The target is dynein light chain from Plagiorchiida.

Target sequence: MTEGKPSVKSSDMPDDMREEVLKIAVDALKNSDVEKDIAGGLKESLDQKYGPNWHCVVGKHFGSKVSHEAGTFLFFYIGNRAFQVYKFG

Starting minibinder sequence: QDKVLKATLPIPDLDNPDEGKLVIIDVELIEKGNKIASLSISSKEDSISMVADNKKDVISILKQAIEYIEENGLGGTSSAFFEALKQTLEILEQ

In silico complex, binder last:
Amino acid sequence: MTEGKPSVKSSDMPDDMREEVLKIAVDALKNSDVEKDIAGGLKESLDQKYGPNWHCVVGKHFGSKVSHEAGTFLFFYIGNRAFQVYKFG
Amino acid sequence: QDKVLKATLPIPDLDNPDEGKLVIIDVELIEKGNKIASLSISSKEDSISMVADNKKDVISILKQAIEYIEENGLGGTSSAFFEALKQTLEILEQ
């Protein structure tokens, strides 16, 4: 199944960073259907590329209000799955 | 050294009260050498998987998800799943 185009709901990321993170998330979905593996792969990539302390949440029917470093927050959907990533710590 | 906690939470389905059914929620916490922690809470209709650096950070994410629902209402989240989030937090904070 094609997961569809990412739909950004909220973000303070610079445009180039946001597009790279979305690409990483799409690739993670291609490699696994298991949400913890998707979230784990996403965190691993973000920690490697953008430094430590990334928090990655994947699921259905969740929302969250989080504290985060400026320029690191992204909340988006791919299909019926919500994704939230941010740096904090 | 990995630490794994698994729990199954059978919670009454208050969204369909006349059916007398239980929503089965599975909880899994994995801690890998204090480098990565993951917490997954799932049912048929709702799910959340949280990955952070350690258990303390995962608990913080869970608290924020609970707080969001308390402030904004369930949205599409079932009441049973919300109860599962709260019970999971109680288990993890023991």

All structures and changes in binding described here are computational predictions, and none has been confirmed by measurement.

The first candidate carries Asp46Tyr/Val51Tyr. In the binder, loop residue Asp46 hydrogen-bonds to target His61, while Val51 in strand 4 rests against target Ala39, Gly40 and Lys43 and pairs its backbone with Cys56. The interface is predicted to become much weaker. Tyr51 keeps the same partners, but Tyr46 only leans on His61, and binder Ser49 and Thr77 lose contacts. A ring may be too bulky beside the target helix, although either mutation could be responsible.

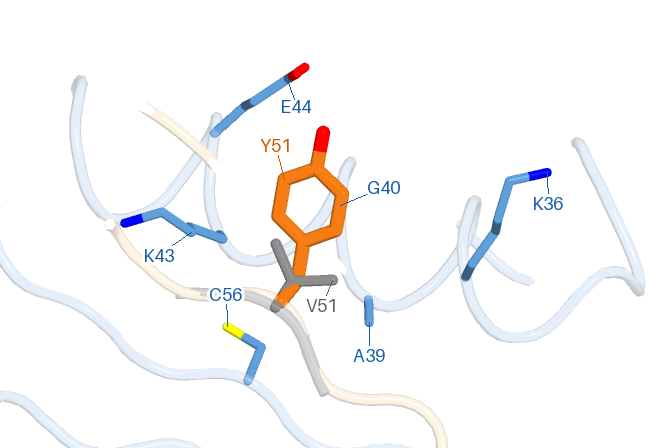
Val51Tyr near target Ala39, Gly40 and Lys43, with the old side chain gray, the new one orange and target residues blue. Only one of the repeated predictions is pictured each time, with dashes for its possible hydrogen bonds; the description keeps to bonds found in a majority of the models.

The next candidate is Glu28Gln/Glu45Gln/Ser49Thr/Ile61Arg. On the target, Glu28 forms a salt bridge with Lys36, the Glu45 backbone bonds to His61, Ser49 lies against Glu35 and Lys36, and Ile61 covers His55 and Val57. Against the parent sequence, predicted binding is essentially unchanged. Both glutamines make only faint contact, whereas Thr49 hydrogen-bonds to target Glu35 and Arg61 to target Ser64 and Gln84. Gains and losses may cancel, and the starting sequence remains the parent.

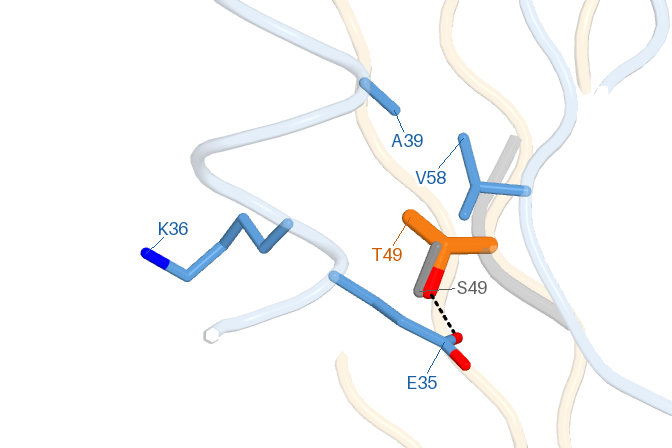
Ser49Thr beside target Glu35, Lys36, Ala39 and Val58.

Asp46Trp/Ser49Gln/Val51Glu/Asp57Ala alters the binder's contacts with target His61, with the helix from Glu35 to Lys43, and, through Asp57, with His55. The combination is predicted to be highly detrimental. Trp46 touches His61 without a hydrogen bond, Gln49 and Glu51 retain their predecessors' partners, and both Ala57 and binder Ile61 largely lose hold of His55. A charge at the snug position 51 is one plausible cause among several.

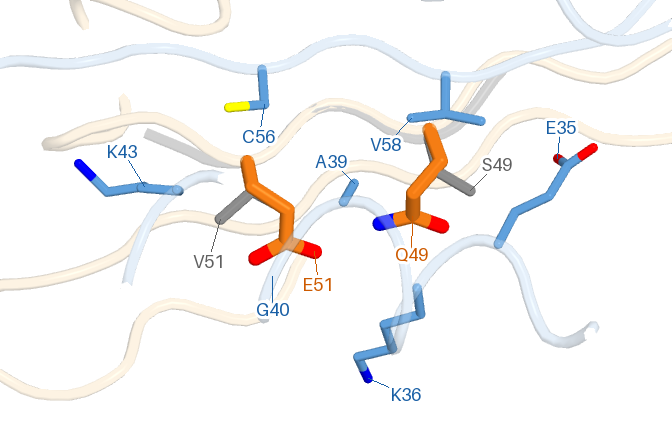
Val51Glu and Ser49Gln alongside target Glu35, Lys36, Ala39, Gly40 and Lys43.

Ile48Gln replaces a strand 4 side chain that sits against target Val57 and Phe62. Predicted binding deteriorates sharply. The complex cannot be modelled reliably, so the new contacts are unknown. A polar amide probably makes a poor substitute for isoleucine on this hydrophobic patch.

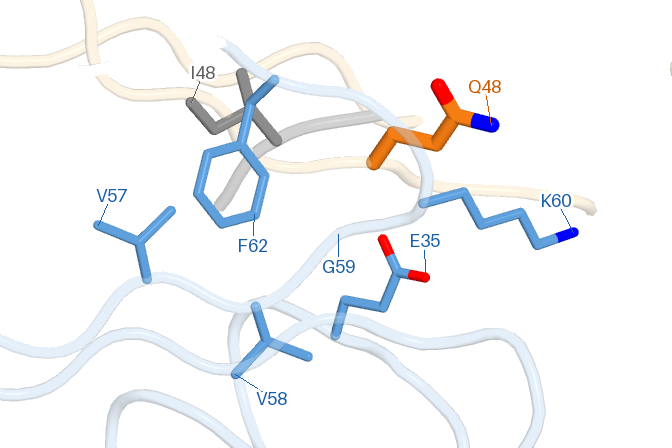
Ile48Gln near target Val57 and Phe62.

Gly76Asp adds a side chain to a binder loop whose backbone hydrogen-bonds to target His61. The modelled interface becomes neither stronger nor weaker. Asp76 rests against His61 in place of that bond, and binder Gln64 gains contacts with target Lys65 and Ser67. The loop appears to have room for a side chain, but the mutation is not retained.

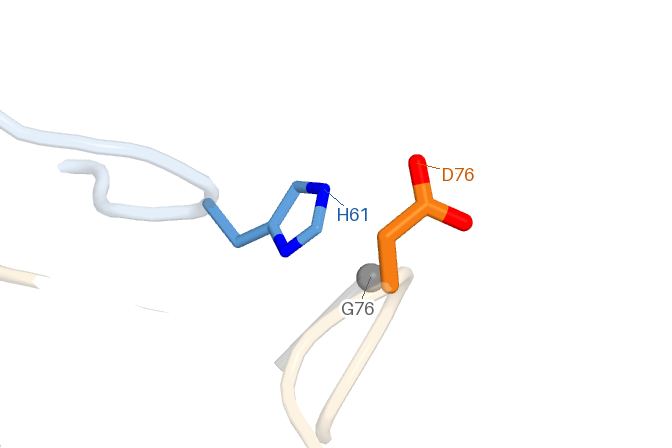
Gly76Asp next to target His61.

Val51Glu is next tested alone, at the site facing target Ala39, Gly40 and Lys43. It is predicted to make a far poorer binder. Glu51 keeps those neighbors and the backbone pairing with Cys56, but forms no salt bridge with Lys43, and binder Ser49 loses target Lys36. The likely cost is an uncompensated charge on a surface suited to a compact nonpolar group, which could also account for the earlier candidate containing Glu51.

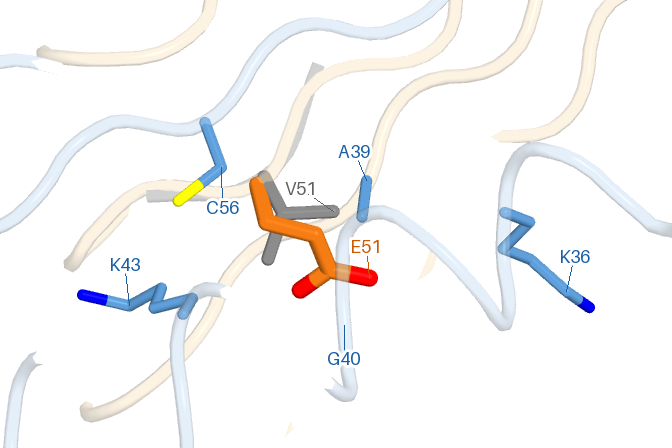
Val51Glu among target Ala39, Gly40, Lys43 and Cys56.

Glu45Asp/Asp46Pro/Ser47Glu/Ser49Thr changes the start of strand 4 and the preceding loop. Binder Glu45 and Asp46 bond to target His61, Ser47 bonds to target Glu35 and Lys60, and Ser49 pairs with target Val58. The set is predicted to be severely detrimental, and no dependable complex emerges. Glu47 would bring a negative charge close to Glu35, and Pro46 could distort the entry to the strand, but neither effect is isolated.

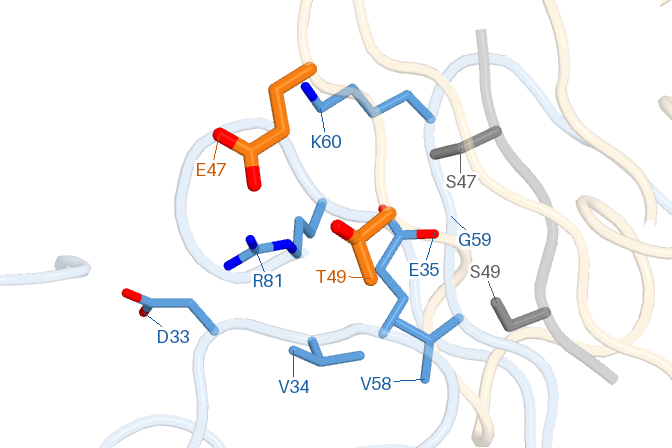
Ser49Thr and Ser47Glu near target Glu35, Val58 and Lys60, with the variant laid onto the parent's pose.

Ile30Ala shortens a residue in binder strand 2 that only grazes target Lys36. Computed binding remains comparable, and the parent is kept. Ala30 has no lasting target contact, while binder Ser38 takes over from Ser49 against Lys36. Position 30 seems peripheral in this setting.

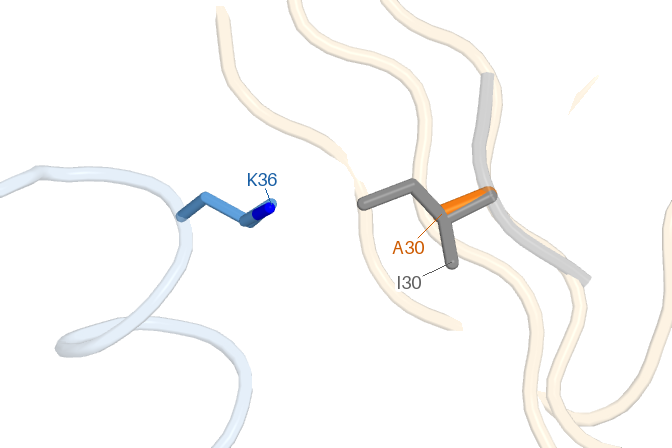
Ile30Ala near target Lys36.

Ala52Trp/Asp53Tyr/Gly76Gln/Thr77His affects both ends of the interface. Ala52 lies against target His55, Asp53 forms a salt bridge with target Lys43 and a hydrogen bond with Asn53, and Gly76 and Thr77 bond to target His61. The interface is expected to become much weaker, and the binder cannot be placed with certainty. Crowding by Trp52 and removal of the Asp53 charge are plausible causes, though the mutations cannot be separated.

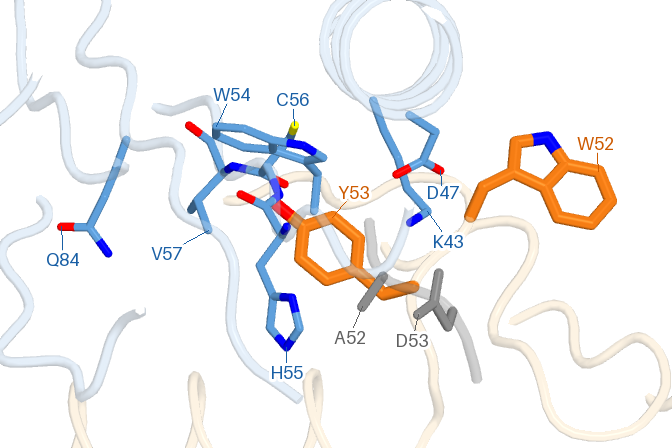
Asp53Tyr and Ala52Trp near target Lys43, Asp47 and His55, with the variant laid onto the parent's pose.

Ser49Thr/Gly76Lys combines changes at the serine facing target Glu35 and Lys36 and the glycine bonded to target His61. The pair is predicted to yield a better binder, and it becomes the parent sequence. Thr49 adds a hydrogen bond to Glu35 while preserving the backbone pairing with Val58, and Lys76 lies against His61. Threonine favors strand geometry and retains a hydroxyl, which may help, but neither mutation is tested alone.

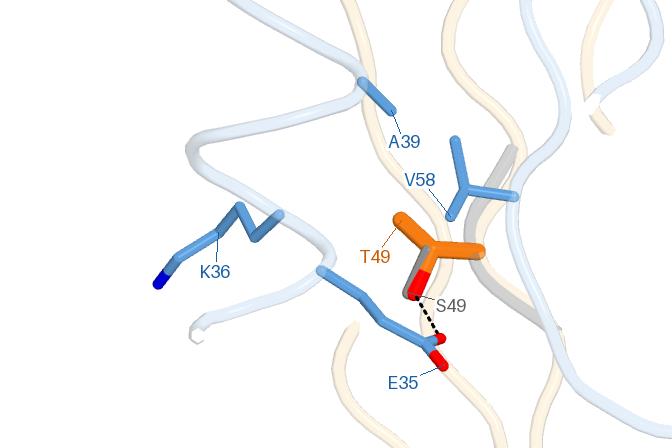
Ser49Thr with target Glu35, Lys36, Ala39 and Val58.

Lys76Glu reverses the charge of the binder residue now resting on target His61. The mutation is predicted to be neutral, so Lys76 stays. Glu76 makes the same contact, which suggests, together with the Asp76 result, that charge matters little here.

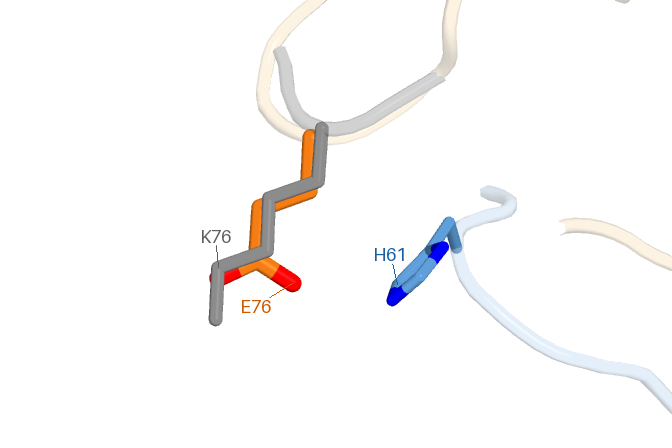
Lys76Glu beside target His61.

Ala52Pro changes the strand 4 residue that contacts target His55. Modelled binding deteriorates greatly. Pro52 only skims His55 and Lys43, and binder Glu28, Ile36 and Ile61 lose their contacts with target Lys36, Lys43 and His55, respectively. Proline's rigid ring probably disturbs the strand and shifts the binder, at a cost that new contacts with target Lys65 do not offset.

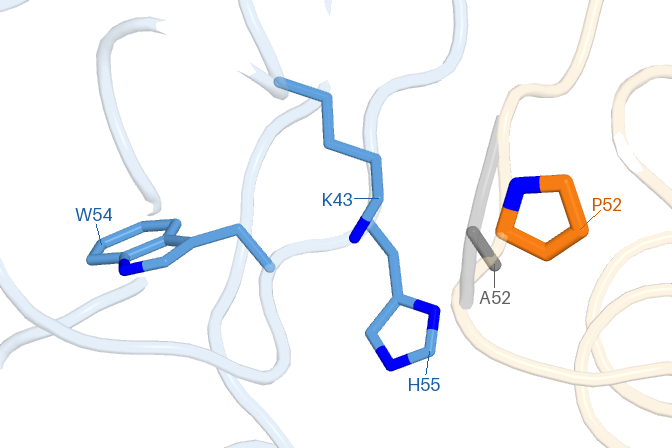
Ala52Pro near target Lys43, Trp54 and His55.

Asp46Glu/Asp53Arg replaces one aspartate bonded to target His61 and another that pairs with target Lys43 but also lies near the like-charged Asp47. The predicted interface becomes far weaker. Glu46 makes no stable contact, and binder Glu45 also loses its bond to His61. Arg53 still bonds to target Asn53, but gives up the Lys43 salt bridge and forms none with Asp47. Losses at either end of the strand could explain the result.

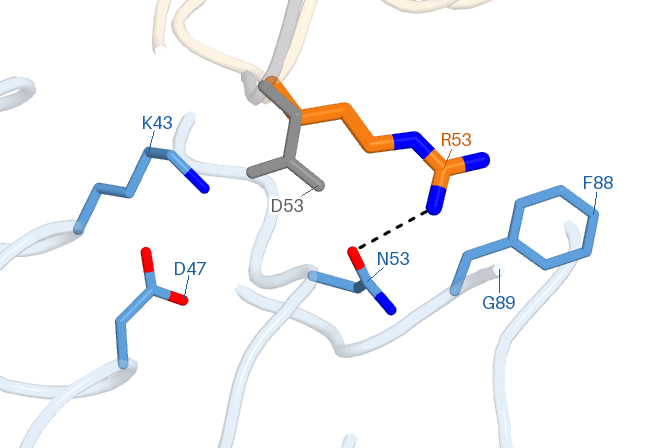
Asp53Arg near target Lys43, Asp47 and Asn53.

Thr77Asn exchanges a binder loop residue that hydrogen-bonds to the backbone of target His61. Predicted binding is left about where it was, and the parent stands. Asn77 preserves the bond and also touches His61, so one small polar residue apparently substitutes for another. A new salt bridge between binder Glu71 and target Lys65 brings no evident benefit.

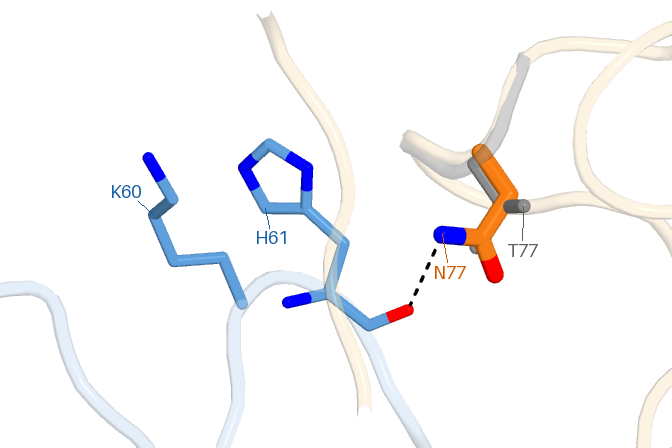
Thr77Asn beside target Lys60 and His61.

Ala52Asn puts a polar side chain where the alanine methyl meets target His55. It is predicted to be strongly detrimental. Asn52 contacts target Lys43 instead, binder Ile36 and Val51 lose that lysine, and binder Asp53 picks up His55. As with proline, the surrounding contacts rearrange, suggesting that this position has little tolerance for anything bigger than alanine.

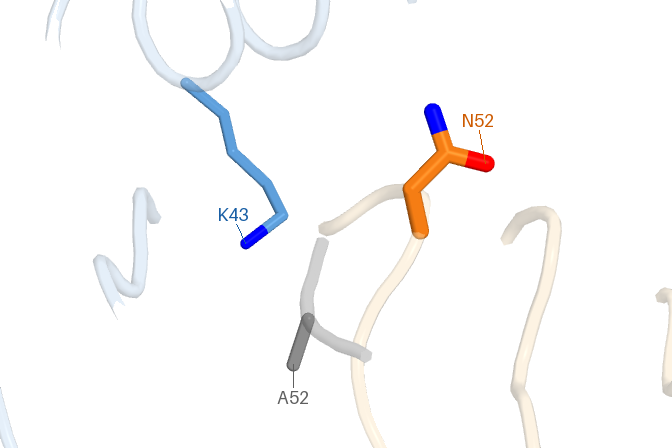
Ala52Asn near target Lys43, with the old binder laid onto the new pose.

Ala65Lys lengthens a residue in binder helix 1 that hardly reaches target Gly63 and Ser64. Predicted binding improves, and this candidate becomes the parent. Lys65 extends across target Val57 and Phe62 and hydrogen-bonds to Gln84 and the Gly63 backbone. Binder Ile48 and Thr49 gain backbone bonds to target Glu35, although binder Glu45, Ser47 and Tyr68 each give up a contact. The longer side chain probably fills space that alanine leaves empty, with its amine finding polar partners.

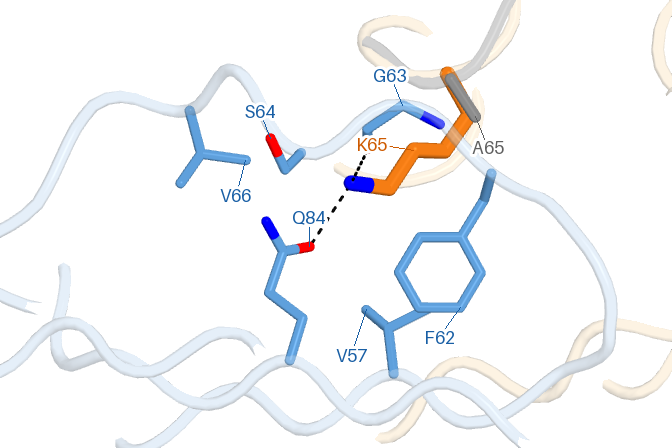
Ala65Lys among target Val57, Phe62, Gly63 and Gln84.

Pro10Lys/Ser60Arg/Ile61Met/Lys65Ile alters strand 1 and helix 1. Pro10 and Ser60 have no persistent target contact, Ile61 touches target His55, and Lys65 makes the contacts just described. The interface is predicted to become stronger, and all four mutations are carried forward. Arg60 hydrogen-bonds to His55 and lies against target Phe88, Met61 maintains the His55 contact, and Lys10 stays away from the target. Ile65 makes only slight contact, while binder Tyr68 regains target Ser64. The reach of Arg60 is a plausible but unisolated source of the gain, and the Lys65 bonds appear dispensable in this combination.

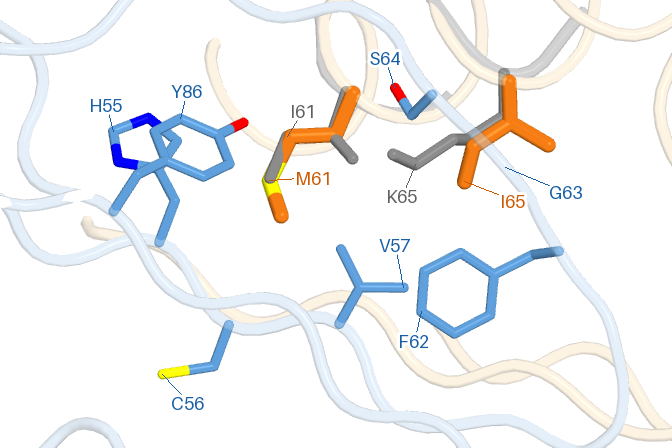
Lys65Ile and Ile61Met near target His55, Val57, Gly63 and Ser64.

Ile36Val trims a residue in binder strand 3 that lies against target Lys43. Predicted binding is effectively unchanged, and Ile36 is retained. Val36 keeps the contact, so the extra carbon seems to contribute little.

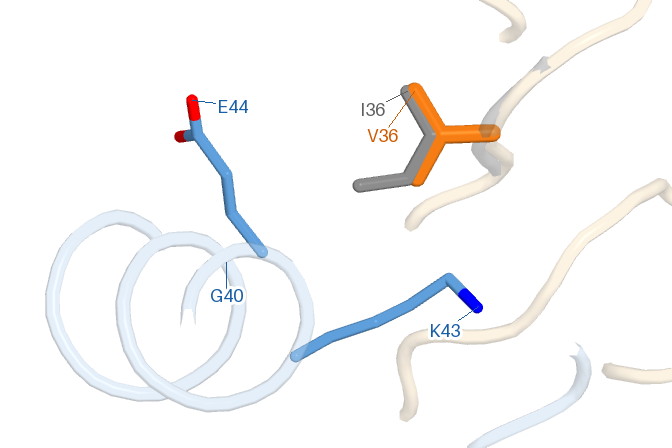
Ile36Val near target Gly40, Lys43 and Glu44.

The best design differs from the start by Pro10Lys/Ser49Thr/Ser60Arg/Ile61Met/Ala65Ile/Gly76Lys. It is predicted to bind far better, with a confidently modelled interface.

Final sequence: QDKVLKATLKIPDLDNPDEGKLVIIDVELIEKGNKIASLSISSKEDSITMVADNKKDVIRMLKQIIEYIEENGLGKTSSAFFEALKQTLEILEQ

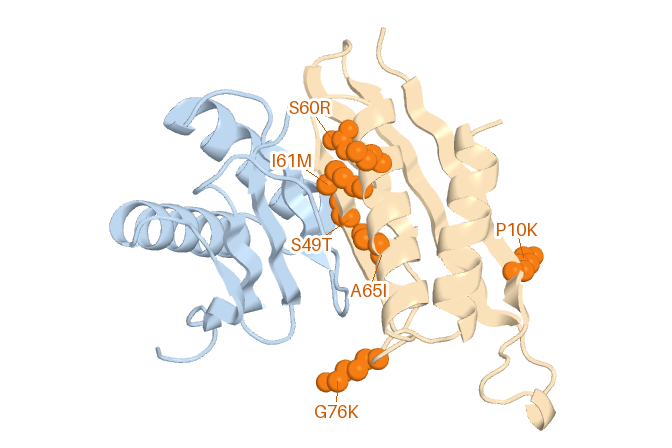
The final complex, with the target pale blue, the binder pale orange and side chains that differ from the start as orange spheres.

The predictions favor a binder whose strand 4 pairs, through residues 47, 49 and 51, with the backbone of target Lys60, Val58 and Cys56. Along that strand they favor hydrophobic Ile48 against target Val57 and Phe62, compact nonpolar Val51 against Ala39 and Gly40, and small Ala52 against His55. Glutamine at 48, glutamate at 51, and proline or asparagine at 52 each carry a large predicted penalty alone. The best design also offers the hydroxyls of Ser47 and Thr49 to target Glu35, and keeps Asp46 and Asp53 for target His61 and Lys43. Every candidate that replaces either aspartate, or puts an aromatic ring at 51 or 52, fares much worse in the models, though always alongside other mutations.

Binder helix 1 offers room for predicted gains, through long side chains that join nonpolar contact to hydrogen bonding: Lys65 reaching target Val57, Phe62 and Gln84, or, in a combination that replaces it, Arg60 reaching His55 and Phe88. Binder positions 30, 36, 76 and 77 tolerate the substitutions tested. Overall, the predictions favor keeping the paired strand closely fitted, avoiding added bulk or charge along it, and seeking further contact from the adjacent helix.